The surface this binder covers is a stretch of β-strands and flanking loops, rich in methionines and aromatic rings and edged with charged side chains. It belongs to a TfoX/Sxy family protein from an unclassified Devosia.

Target sequence: MSMAMQELLDRLDAIIPPSLVYSRKKMFGGTALMVRGHMALWVGKEGNILVRVGKSGLETALQHEGTSLMEMTGRTMGGFVLVSGDVLEDEETLAFWLQTGLASVQILPPK

The binder is a 71-residue, three-helix miniprotein that starts as: MEELEELSEREIEAFIKLYDKGDYEAVYKALKETFGEEFGIDPPKNEEELKDMLDDILPVLYYIYKKKLKQ

Every structure and binding outcome here is a computed prediction, and none has been checked by experiment.

Binder helix 3 lies across target F28, M39, W42 and F80, while helix 1 reaches the target loop bearing M72 and R75. Each mutant is built on the current lead, the best design so far. Residues belong to the binder unless labelled as the target's.

## Mutant 1: I16L, I57W, L61Q

I16 rests on target M72, while I57 and L61 lie against target F28. What happens to predicted binding with these mutations is that it goes down. No reliable bound pose emerges. A bulky tryptophan and a polar glutamine may disrupt packing around target F28, but their effects cannot be separated.

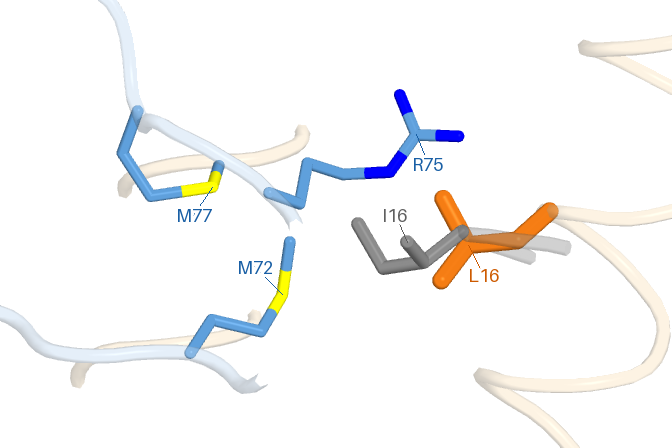
I16L beside target M72, R75 and M77, with the old side chain gray, the new one orange and target residues blue. Dashes in these pictures mark polar contacts in a single prediction; the text goes by what most predictions agree on, which may be fewer bonds.

## Mutant 2: D20L, V60I

D20 in helix 1 forms a salt bridge with target R75, and V60 in helix 3 sits among target F28, M39, W42 and L50. Predicted binding under this pair is improved, making it the current lead. L20 lies along target R75 with a backbone hydrogen bond, and I60 additionally reaches target M27. Isoleucine's extra carbon may fill the pocket better, though either mutation could be responsible.

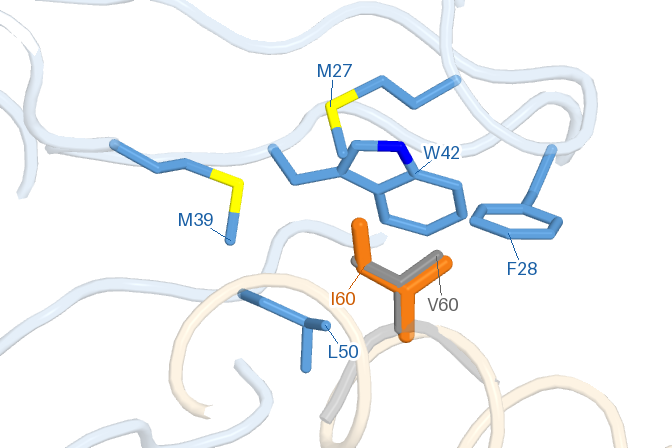
V60I among target M27, F28, M39, W42 and L50.

## Mutant 3: I41L, I57A, P59V

Loop residue I41 grazes target K25, I57 contacts target F28, and P59 meets target M77 and F80. Given these mutations, the mutant is expected to fall short of the current lead. A57 and V59 keep their partners, while L41 brushes target M27. Elsewhere, D52 gains a salt bridge to target K111, but I60 loses target L50 and Y63 its hydrogen bond to target E46, suggesting an unhelpful shift of helix 3.

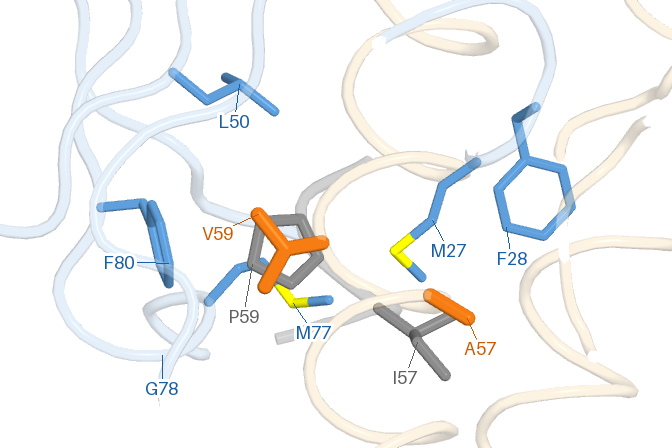
P59V and I57A near target F28, M77 and F80.

## Mutant 4: D42Y, D52L, I64L

D42, D52 and I64 lightly touch target K25, K111 and F28, respectively. Under these mutations, the modelled interface becomes weaker. L64 settles against target F28, but Y42 finds no stable partner and contacts with target E46 thin out. Removing two acids near target lysines may cost electrostatic attraction.

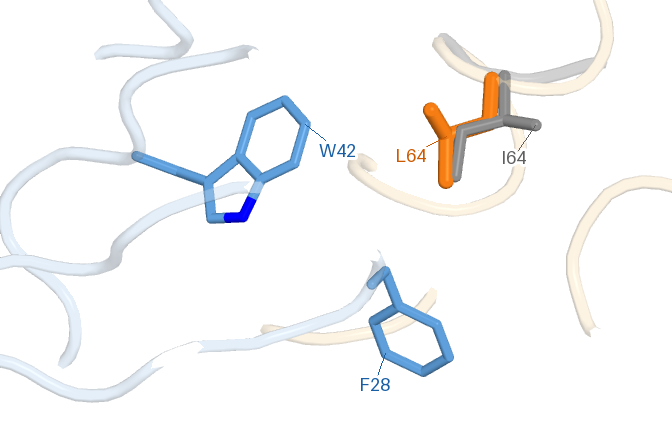
I64L beside target F28 and W42.

## Mutant 5: L20E, L58F, L61Y

L20 lies along target R75, L58 against target M77 and L61 against target F28. Applied together, these mutations are predicted to be strongly detrimental to binding. The binder cannot be placed with confidence. Two new rings on helix 3 may crowd the interface, although L20E could also contribute.

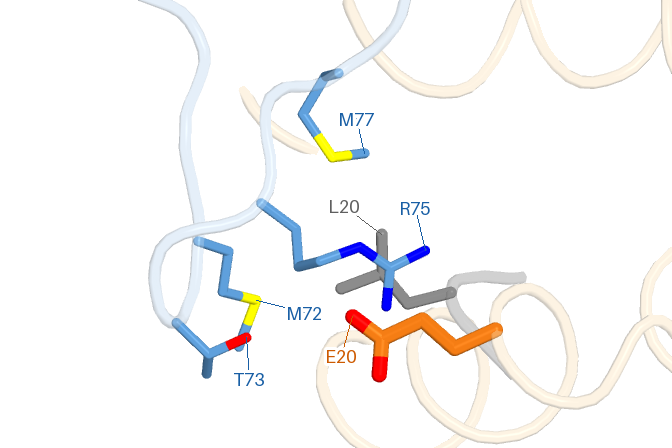
L20E near target M72 and R75, with the mutant laid onto the earlier design's pose.

## Mutant 6: P59N

P59, in helix 3, sits against target M77 and F80. Introduce asparagine and what you get is a predicted decline in binding. N59 keeps both neighbours, but Y62 loses target M77. A polar amide probably suits this greasy patch poorly, since burying it means stripping away water.

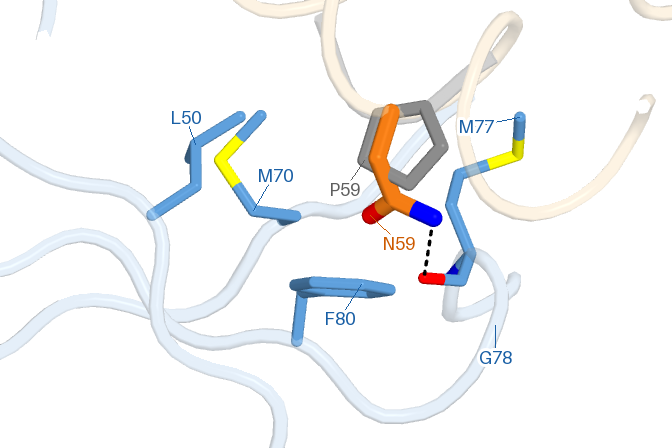
P59N among target L50, M70, M77 and F80.

## Mutant 7: P59F, I60S, I64N

P59 contacts target M77 and F80, I60 fills the pocket by target M39 and W42, and I64 skims target F28. With these mutations, predicted binding goes down sharply. No dependable pose remains. Serine likely leaves the hydrophobic pocket underfilled, and phenylalanine may be too large next door.

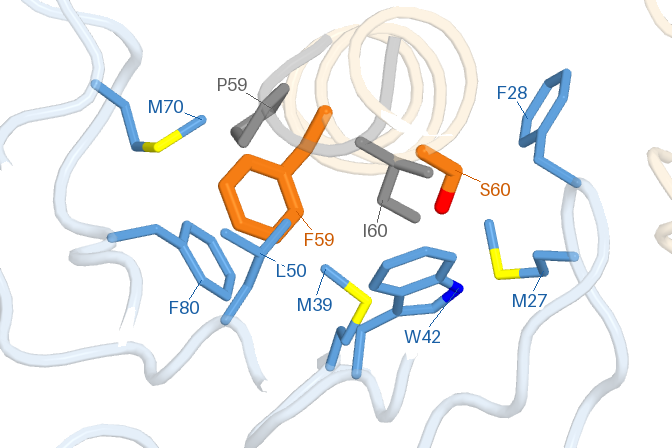
P59F and I60S near target M39, W42 and F80, with the mutant laid onto the earlier design's pose.

## Mutant 8: I60L

I60 touches target M27, F28, M39, W42 and L50. Predicted binding under I60L is severely impaired, and no convincing bound arrangement appears. Leucine matches isoleucine in size but branches one carbon farther out, so the pocket seems to select for shape. Valine and isoleucine, which both fit, branch at the β-carbon.

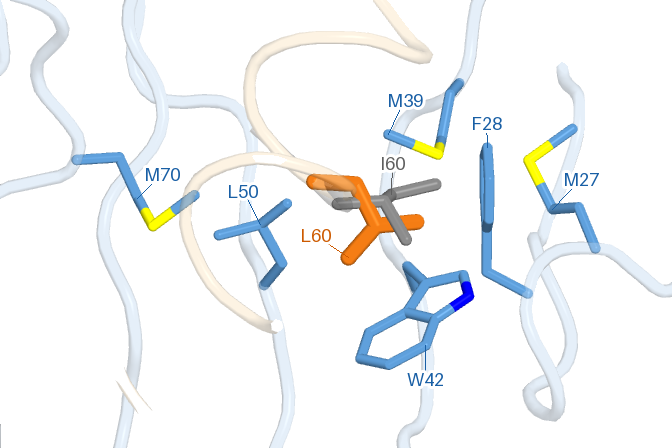
I60L among target M27, F28, M39 and W42.

## Mutant 9: L4E, L20E

L4, near the N-terminus, leans on target F28, and L20 on target R75. Given two glutamates, the mutant is expected to bind less well than the current lead. E20 forms a salt bridge with target R75, but E4 leaves target F28 and E5 loses its bridge to target K45. The loosened N-terminus may outweigh the new charge pair.

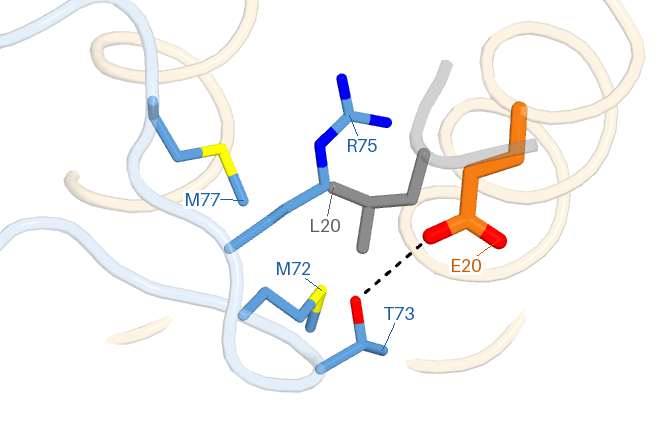
L20E beside target M72, T73, R75 and M77.

## Mutant 10: Y62H

Y62 in helix 3 covers target M70, E71, M72 and M77 and hydrogen-bonds to the backbone of target E71. Under Y62H, the computed interface becomes weaker. Histidine keeps all those contacts, though Y19 loses target M77. The smaller, more polar ring probably packs less well among methionines.

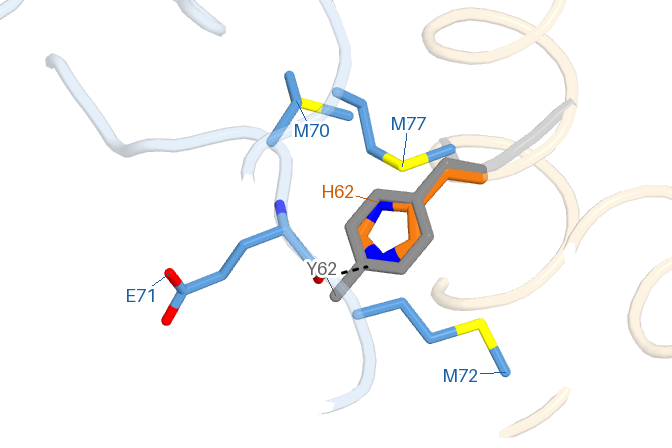
Y62H against target M70, E71, M72 and M77.

## Mutant 11: E3M, L58M, P59V

E3 has no lasting contact, L58 touches target M77, and P59 meets target M77 and F80. Applied to this binder, the trio is predicted to benefit binding, and it becomes the current lead. M3 stays free and M58 only grazes target M77, while V59 adds target L50 and M70. That broader packing is a plausible cause, but P59V is not tested alone and also appears in unsuccessful mutant 3.

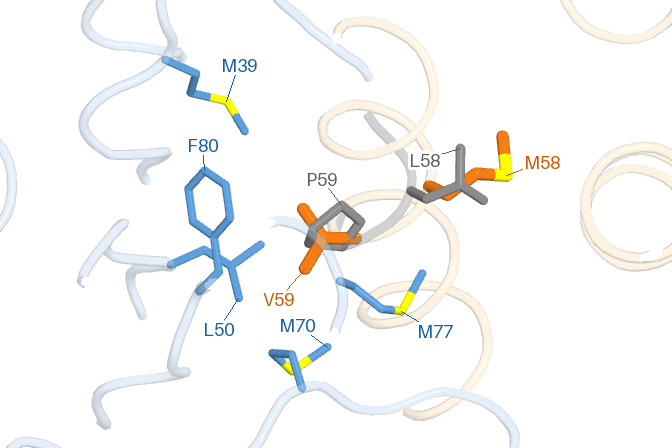
P59V and L58M near target L50, M70, M77 and F80.

## Mutant 12: F39S, D52E, I64H

Loop residue F39 skims target K26, M27 and F28, D52 just reaches target K111, and I64 now rests on target F28. Introduce these mutations and you get a predicted improvement in binding, and a new current lead. E52 hydrogen-bonds to target H38 and forms salt bridges with target R52 and K111, probably thanks to its longer reach. H64 hydrogen-bonds to the backbone of target F28, while S39 makes only light contact. The credit may be shared.

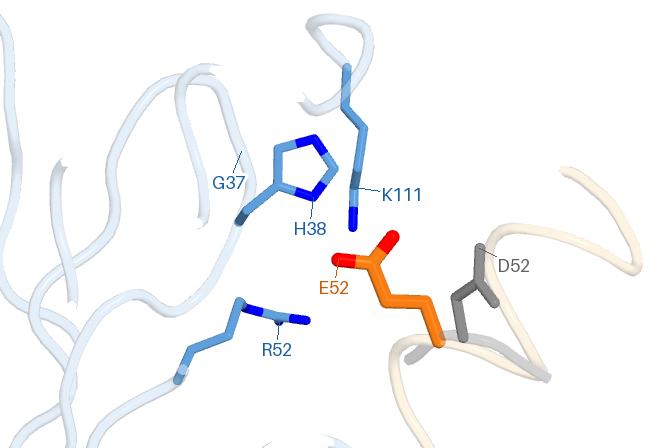
D52E beside target H38, R52 and K111.

## Mutant 13: I57A

I57 in helix 3 presses against target F28. What happens to predicted binding with I57A is that it goes up, so this becomes the current lead. A57 scarcely reaches the ring, and no new contact explains the gain. Alanine may relieve crowding or favor the helix; in mutant 3, different accompanying residues may mask that benefit.

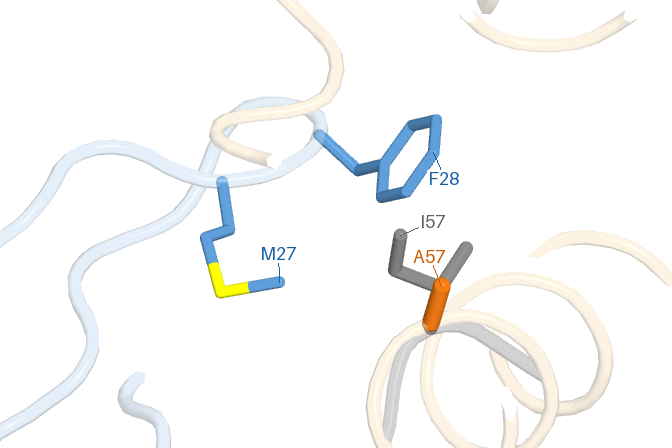
I57A beside target M27 and F28.

## Mutant 14: L4E, L7H, K66R

L4 contacts target F28, L7 has no regular target partner, and K66 brushes target L69. Predicted binding under these mutations is greatly impaired. R66 gains a hydrogen bond to the backbone of target L69 and touches target M70, and M3 moves onto target F28, but neither E4 nor H7 engages. Losing both leucines may unsettle the binder's N-terminal packing.

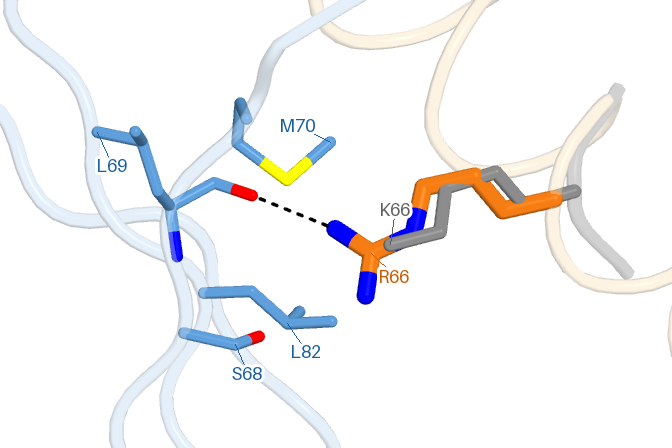
K66R near target L69, M70 and L82.

## Mutant 15: E5R, M58T

E5 forms a salt bridge with target K45, and M58 lightly touches target M77. Given these mutations, the mutant is expected to fall far short of the current lead. T58 contacts target M77, but the salt bridge disappears, as does E38's backbone hydrogen bond to target F28. The target lysine may repel R5, and threonine may destabilize helix 3.

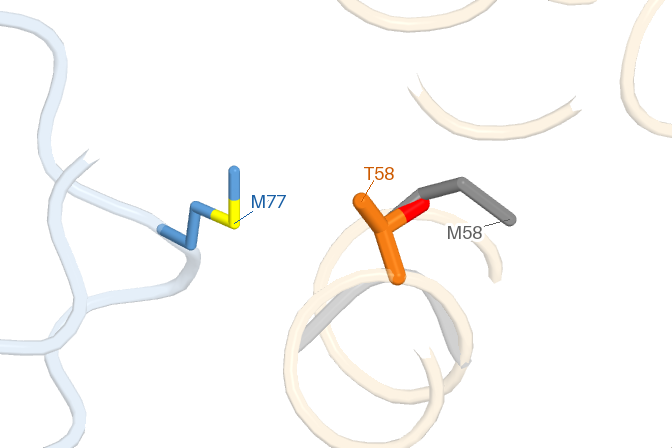
M58T beside target M77.

## Mutant 16: L7H, L31A

L7 makes no persistent target contact, and L31 in helix 2 only grazes target F28. Under this pair, the modelled interface becomes much weaker. Neither new residue holds the target, so contacts explain little. These leucines may support the binder's own fold, which would fit the other large loss involving L7H.

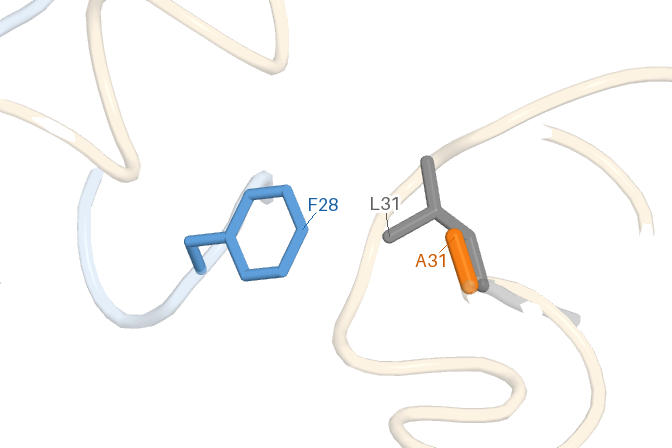
L31A near target F28.

## What this target wants

The best design is mutant 13, with a confidently modelled interface and predicted binding far better than the starting design's. It carries E3M, D20L, F39S, D52E, I57A, L58M, P59V, V60I and I64H.

Final sequence: MEMLEELSEREIEAFIKLYLKGDYEAVYKALKETFGEESGIDPPKNEEELKEMLDDAMVILYYHYKKKLKQ

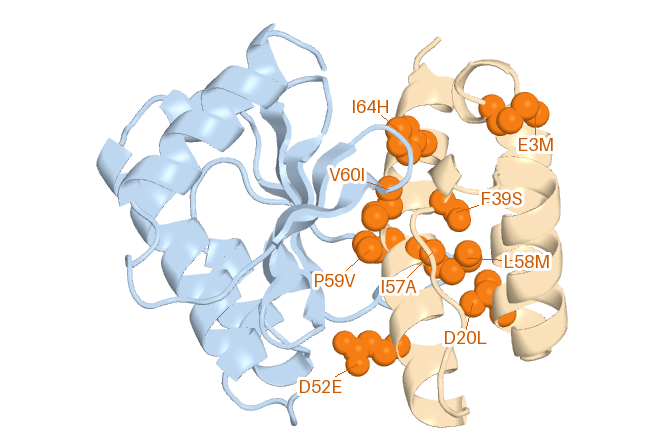
The final complex, with the target pale blue, the binder pale orange and side chains that differ from the start as orange spheres.

The predictions favor a closely fitted hydrophobic face on helix 3. Single mutations support isoleucine over leucine at 60, tyrosine over histidine at 62, a small alanine at 57 and a nonpolar residue at 59, where the best design has valine. L4, F35 and L61 surround target F28, while Y63 covers target W42.

Around this core, the favored design pairs E5 with target K45, E52 with target R52 and K111, D56 with target R52, and K67 with target E46. L20 lies along target R75, and H64 bonds to the target backbone. These features are less certain, resting on combined mutations or contacts alone.

The predictions argue against polar residues at 59 or 60, large rings at 57 through 61, removing acids near target lysines, and replacing the leucines at 4, 7 and 31 with polar or small side chains.